# Side-chain swaps in a minibinder against Nocardia spore-associated protein A

Target, spore-associated protein A from Nocardia: MRTALLAAAAVATALTATATAPAADAAPVHQDGVVCFVHAIEPYKATAASIGAISFGFTIHCTGRPSWRTVTTKLWRFDLHDGRYYVHSERDDTSTEPDLETLYSASCTDAGILYQFHTEVVVNGFHGNWDHHSDNSDVVPLLC

Starting binder: MEYKVKNFDDMIKLKKIKKEEIEDYLKSEEMKEYLKKRGIENAEVEAKVKRIDGDYYYMFLKVKKGKDIKYIPFEAKLIN

Modelled complex:
Amino acid sequence: MRTALLAAAAVATALTATATAPAADAAPVHQDGVVCFVHAIEPYKATAASIGAISFGFTIHCTGRPSWRTVTTKLWRFDLHDGRYYVHSERDDTSTEPDLETLYSASCTDAGILYQFHTEVVVNGFHGNWDHHSDNSDVVPLLC
Amino acid sequence: MEYKVKNFDDMIKLKKIKKEEIEDYLKSEEMKEYLKKRGIENAEVEAKVKRIDGDYYYMFLKVKKGKDIKYIPFEAKLIN
Repeated sequence: MRTALLAAAAVATALTATATAPAADAAPVHQDGVVCFVHAIEPYKATAASIGAISFGFTIHCTGRPSWRTVTTKLWRFDLHDGRYYVHSERDDTSTEPDLETLYSASCTDAGILYQFHTEVVVNGFHGNWDHHSDNSDVVPLLC
Repeated sequence: MEYKVKNFDDMIKLKKIKKEEIEDYLKSEEMKEYLKKRGIENAEVEAKVKRIDGDYYYMFLKVKKGKDIKYIPFEAKLIN
């Protein structure tokens, strides 16, 4: 990956550190007390058929607008036959909307197997300070 | 569907409430009136604490009416 992208930003701020780093930035854009919290949406199907896609996702609220935010959402599949967890689908979201709901759709292979699914959501954000929150939905059996 | 911007403009905020009073508030007539003003009647309501930050409890009210599910953000500032 290009360190130039990261280095340019870092270098620019390093060179301007004498300028002001500073306190000025924190004060005017300060989102002190900004807190984000997420809810992992329990996976579900619109149609019960084995081929039917699985909906999963998150809802998030932040008490103010973050400067940056990344929400990683995983649809976990537990296979009772081998006792292992698999990441059936993984999505990233970088919206900074303080109040957002996102639904994703994951396909099934029409195997006719009843798996145990759940949604895991991890948010990392920057609101003057780095912030972190996560949630796991309840486990639901879905045919896939 | 990729993104859906918020269901509600305002977070429910409770100030100076004891931890043990939160569940009673969620079942209260005040909560029912709040939901009714937003067009939500005869809905199943449940909540689970999602995050604790200092004296603040954050949760989503899951409001289910048939197949319609809405999540209303809720903040409670606790007192001793």

All structures and effects on binding described here were computed, and none was measured in a laboratory.

## N7D, R51K and P73V

Binder R51, on strand 3, lay against target V35, F37 and H133, hydrogen-bonded to the C36 backbone and formed a salt bridge with D131. Binder P73, on strand 5, rested on target F37 and H61, while loop residue N7 grazed target D99. Were the binder to take on these swaps, the predicted result would be a large loss of binding. No reliable pose emerged, and the starting design remained the incumbent. Lysine kept the charge but may have missed arginine's ability to bond in several directions.

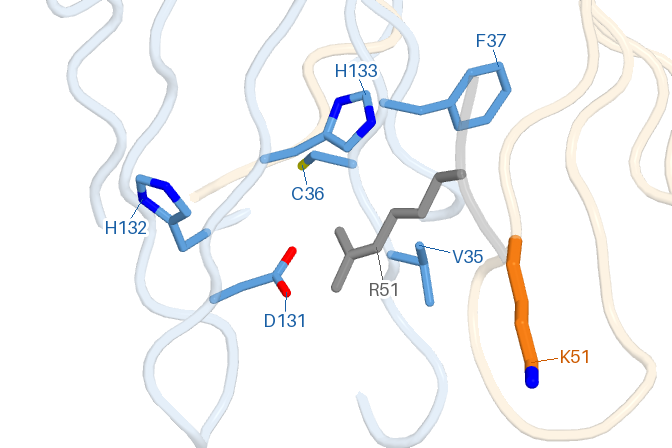
R51K near target C36, F37 and D131, with the old side chain gray, the new one orange and target residues blue. Only one of the repeated predictions is pictured each time, with dashes for its possible hydrogen bonds; the text goes by what most predictions agree on, which may be fewer bonds.

## K6G and K50R

Binder K6, on strand 1, leaned on target D99. Binder K50, on strand 3, hydrogen-bonded to target H39 and, through backbone, to H133, and paired with D135. Judged against the incumbent, the variant conferred greatly diminished predicted binding and could not be placed with confidence. Glycine may have loosened the strand, or the bulkier arginine may have fitted poorly between H39 and D135.

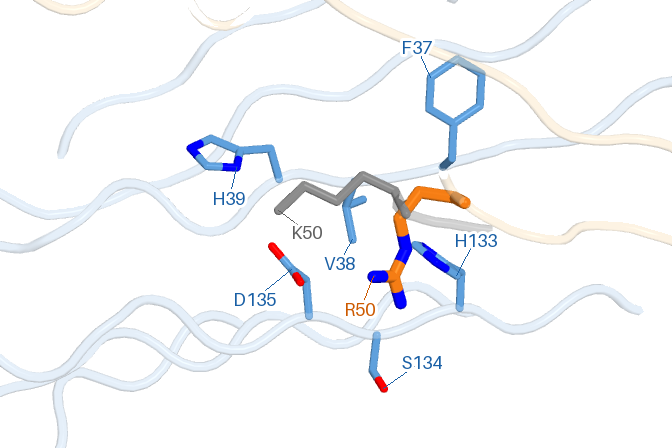
K50R beside target H39, H133 and D135.

## F8V and Y25E

Binder F8, in a loop, only brushed target D99, and Y25, on helix 1, made no lasting contact. Modelled engagement of the target by this variant waned, and it was set aside. The pose shifted, with binder V8 losing touch and E25 lying against target L5. Binder Y3 gained contact with target L103, and N7 a backbone hydrogen bond to target D99. These gains did not explain the decline.

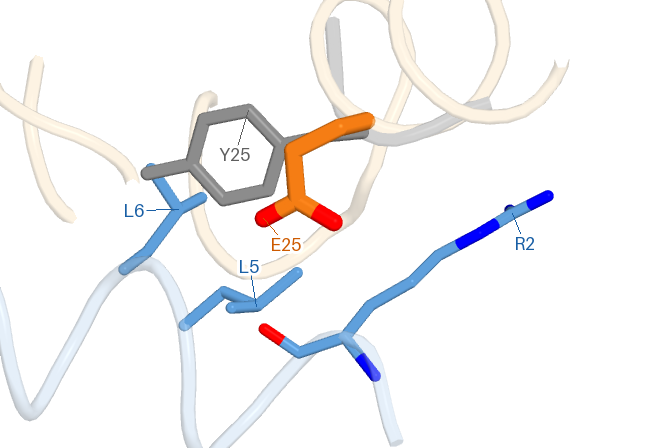
Y25E with target R2, L5 and L6.

## M1I and R51H

Binder M1 skimmed target L103 and Y104, while R51 linked target V35, C36, F37, D131 and H133. The swaps rendered the binder far less potent at binding than the incumbent in the prediction, leaving its position uncertain. Histidine, shorter and mostly neutral, probably could not reproduce the salt bridge to D131.

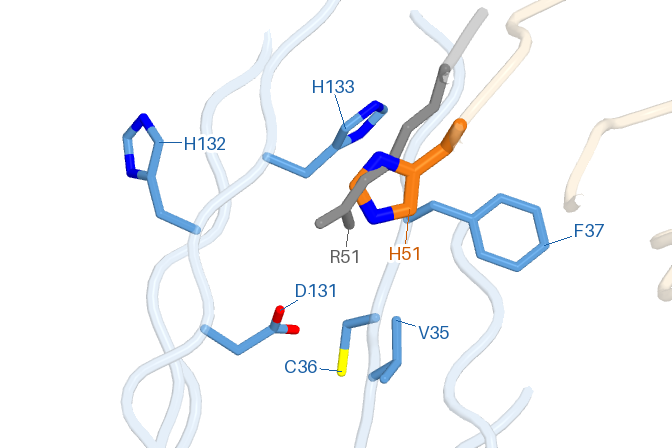
R51H among target V35, F37, D131 and H133.

## K50Y and Y58V

Binder K50 engaged target H39, H133 and D135, and Y58, on strand 4, covered target V35 and F37. The model output for this pair was severely impaired binding, without a dependable pose. Tyrosine removed the charge facing D135 and valine offered less surface to F37, so either could have been responsible.

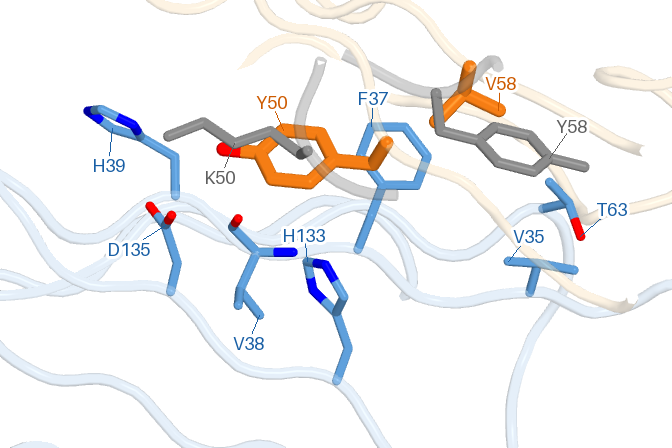
K50Y and Y58V with target V35, F37, H39 and D135.

## E2F, F60G and F74G

Binder F60, on strand 4, sat against target F37, V38, H39, T59, I60 and H61. More peripherally, binder E2 grazed target T102 and L103, and binder F74 grazed target F37. On this prediction, the swaps would make binding much weaker, and no credible complex formed. Losing the F60 ring probably left a central gap, and two glycines may also have destabilized the binder's sheet.

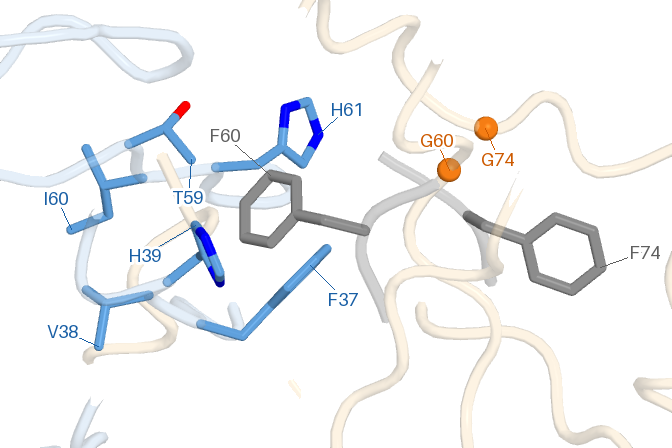
F60G and F74G opposite target F37, H39, T59 and H61.

## K6I and Y71D

Binder K6 contacted target D99, while Y71, on strand 5, hydrogen-bonded to target H39 and lay across it and T59. Were the binder to adopt both swaps, a steep loss of binding would be expected. The pose was unresolved. Aspartate was probably too short to replace the ring, and isoleucine removed a positive charge beside an acidic target residue.

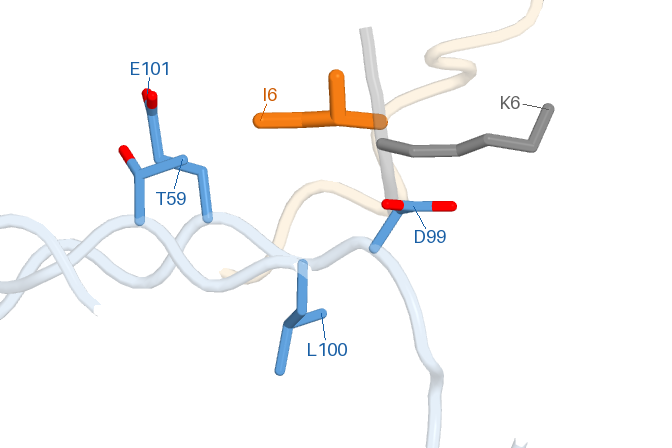
K6I near target D99, L100 and E101.

## M1F, F60P and Y71F

Binder F60 covered the target strands bearing F37 and H61, Y71 bonded to target H39, and M1 lightly met target L103 and Y104. Against the incumbent, these swaps conferred sharply diminished computed binding, with no trustworthy placement. Proline likely disrupted strand 4 as well as removing the ring, obscuring any cost of losing the Y71 hydroxyl.

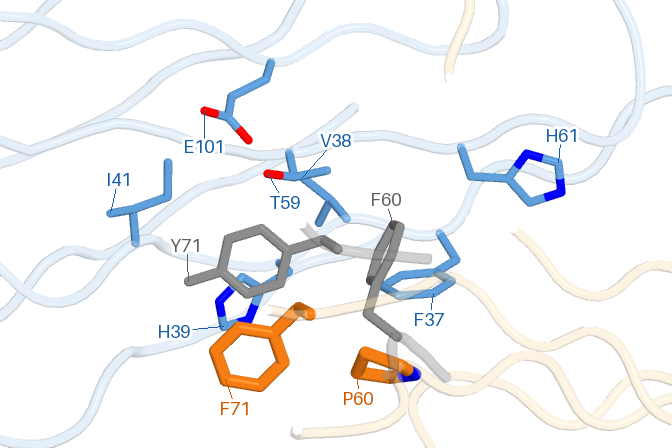
F60P and Y71F with target F37, H39, T59 and H61.

## M11F, Y58Q and F74I

Binder M11, in a loop, nestled against target F37 and H61. Binder Y58 rested on target V35 and F37, and F74 just reached F37. Predicted engagement of the target fell steeply, and no binding mode was established. All three swaps altered residues around F37, suggesting that this ring needed closely fitted neighbors.

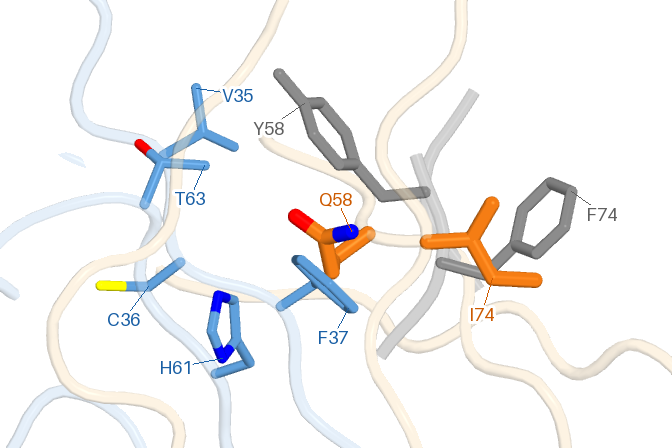
Y58Q and F74I around target V35, F37 and H61.

## M11F, R51K and F60Y

Binder M11, R51 and F60 all contacted target F37, with R51 also paired to target D131. These chemically conservative swaps left the binder far less potent at binding in the model, which found no convincing pose. The larger side chains at 11 and 60 may have crowded the site, although R51K had already appeared in a poor variant.

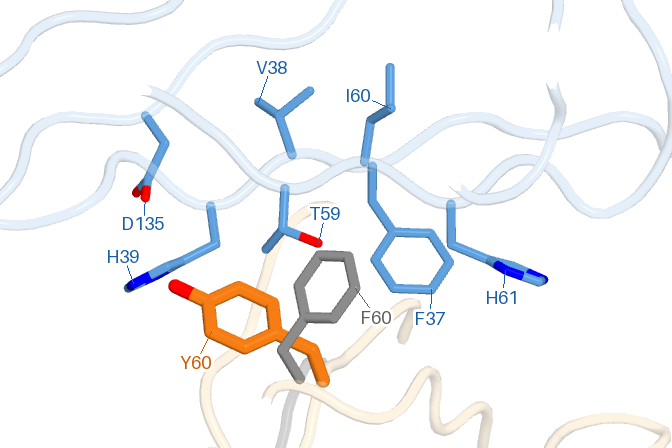
F60Y facing target F37, H39, T59 and H61.

## Y58W and F60I

Binder Y58 and F60 flanked target F37 from strand 4, reaching target V35 on one side and H39 and H61 on the other. The model indicated heavily impaired binding and did not settle on a complex. Both replacements were hydrophobic, so shape probably mattered, with tryptophan being larger and isoleucine branched rather than flat.

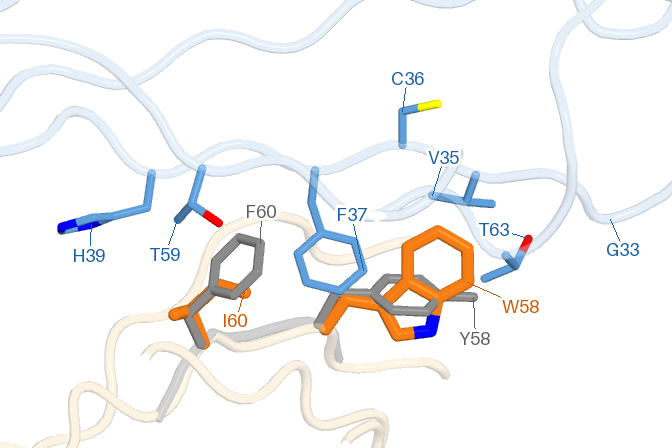
F60I and Y58W with target V35, F37, H39 and T59.

## D10Y and M59G

Binder D10, in a loop, had no persistent target contact, and M59, on strand 4, only skimmed target F37. On this prediction, the pair would make binding stronger, and the variant became the incumbent. Y10 still made no stable contact, and G59 remained marginal. The pose shifted, however, so that binder E2 met target S105 and hydrogen-bonded to its backbone, while binder Y3 hydrogen-bonded to target E101. The benefit was presumably indirect and could not be assigned to either swap.

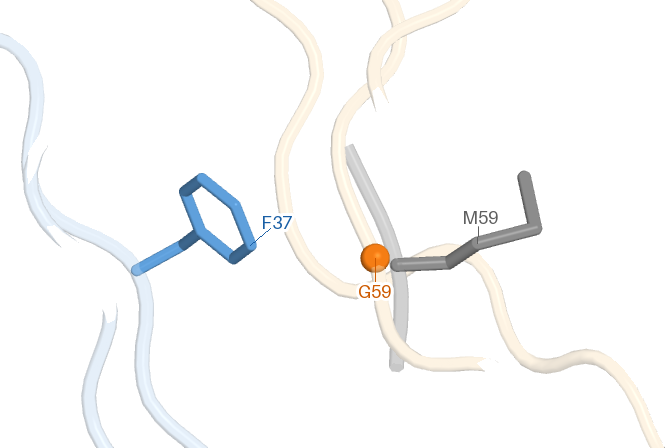
M59G beside target F37.

## N7L and R51I

In the new incumbent, binder N7 shared a backbone hydrogen bond with target D99 and lay against D99 and L100. Binder R51 retained its contacts, including target C36 and D131. Were these swaps made, the computed result would be a major loss of binding. No pose was well supported. Isoleucine could supply neither of the arginine side chain's polar bonds, a plausible cause.

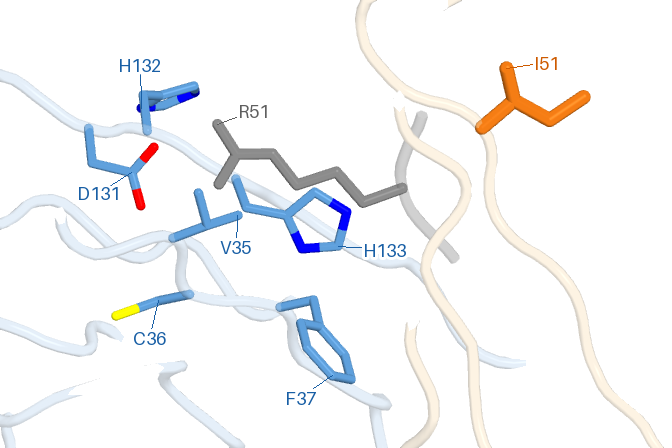
R51I near target C36, F37 and D131.

## F8V, Y25E and Y56L

Binder F8 brushed target D99, Y25 had no regular partner, and Y56, on strand 4, leaned on target H30. Judged against the incumbent, the swaps conferred improved predicted binding and were carried forward. Binder V8 stayed marginal, L56 lost the H30 contact, and E25 formed a salt bridge with target R2. That bridge may have helped, but F8V and Y25E had lowered predicted binding in the starting design. Their effect seemed to depend on Y56L, the inherited D10Y and M59G, or both.

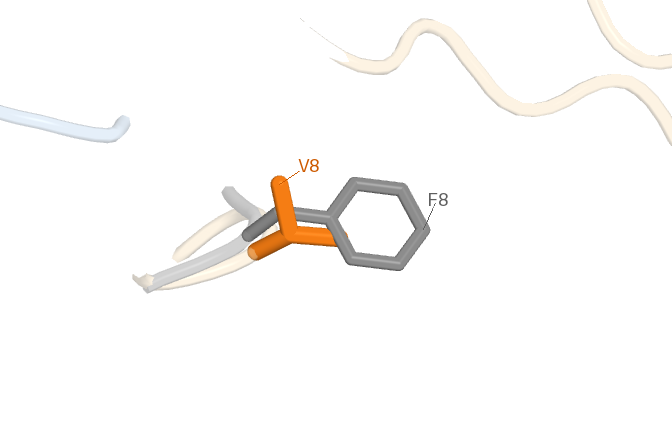
F8V, with no target residue close enough to be drawn.

## D9N, K48L and R51Q

Binder D9, in a loop, grazed target D99, and K48, on strand 3, grazed target H39. Binder R51 still bridged to target D131. Modelled engagement by this variant waned drastically, and its placement was unreliable. Glutamine could hydrogen-bond but lacked arginine's reach and charge, which may have mattered more than the peripheral swaps.

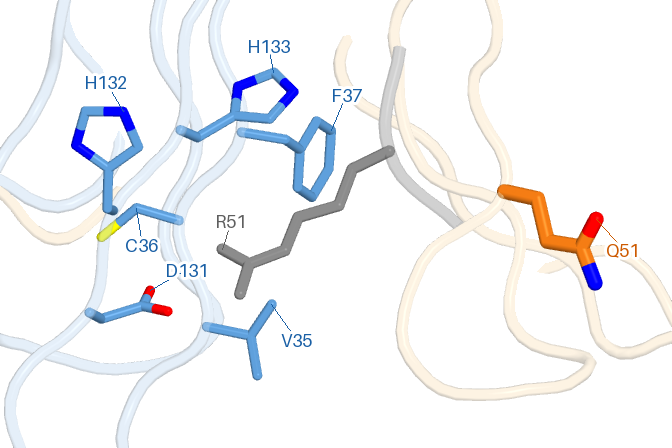
R51Q with target C36, F37, D131 and H133.

## K4R, D9E and K48H

Binder K4, on strand 1, formed a salt bridge with target D93 and lay on L100. Binder D9 and K48 made only glancing contact with target D99 and H39, respectively. Relative to the incumbent, the swaps made the binder much less potent at binding in the prediction, with no dependable pose. Arginine may have fitted poorly at position 4, but the contacts offered no clear explanation for so large a drop.

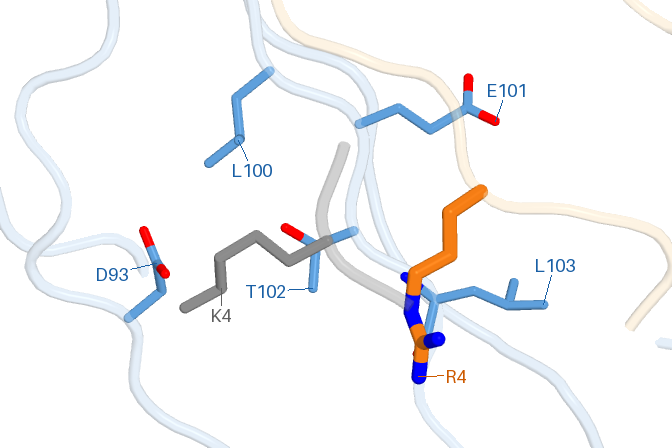
K4R near target D93, L100 and E101.

## E2F, K50W and R51I

Binder E2 now paired with target R91, rested on Y104 and S105, and bonded to the S105 backbone. Binder K50 and R51 paired with target D135 and D131. The model returned greatly impaired binding and an indeterminate pose, so the incumbent stood. Each swap replaced a salt-bridging residue with a hydrophobic one, probably stranding the target's charges.

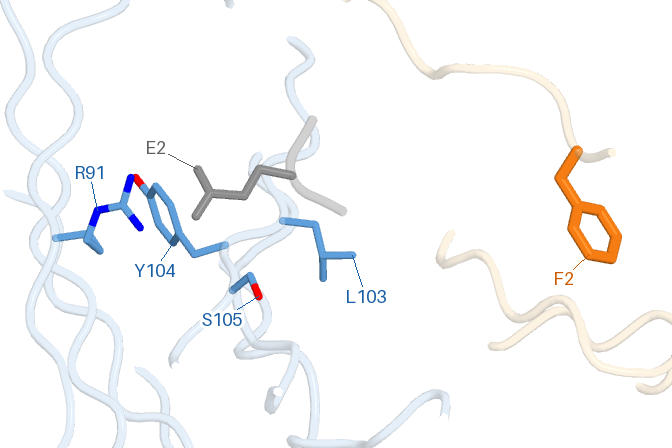
E2F beside target R91, Y104 and S105.

## Final design and what the target favored

The best design carried F8V, D10Y, Y25E, Y56L and M59G. Its interface was confidently modelled, and its predicted binding far exceeded that of the start.

Final binder: MEYKVKNVDYMIKLKKIKKEEIEDELKSEEMKEYLKKRGIENAEVEAKVKRIDGDLYYGFLKVKKGKDIKYIPFEAKLIN

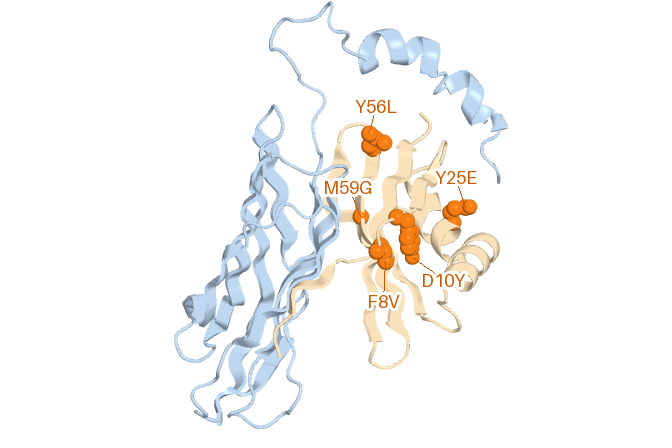
The final complex, with the target pale blue, the binder pale orange and side chains differing from the start as orange spheres.

The predictions favored a closely fitted hydrophobic group around target F37, H39 and H61: phenylalanine at binder position 60, tyrosines at 58 and 71, methionine at 11 and proline at 73. Beside it, they favored binder K50 for target H39 and D135, and binder R51 for target D131 and the C36 backbone.

A second region used backbone hydrogen bonds from binder Y3, V5 and N7 to target L103, E101 and D99. Complementary charges accompanied it, with binder E2 meeting target R91 and binder K4 meeting target D93, while binder E25 reached target R2.

Because swaps always came in groups, no single residue was shown to be essential. Still, every variant altering binder position 50, 51, 58 or 60 lost heavily, even with similar side chains. The predictions therefore favored avoiding changes of charge or shape at those positions and exploring the periphery, where the effect of a swap could depend on the rest of the sequence.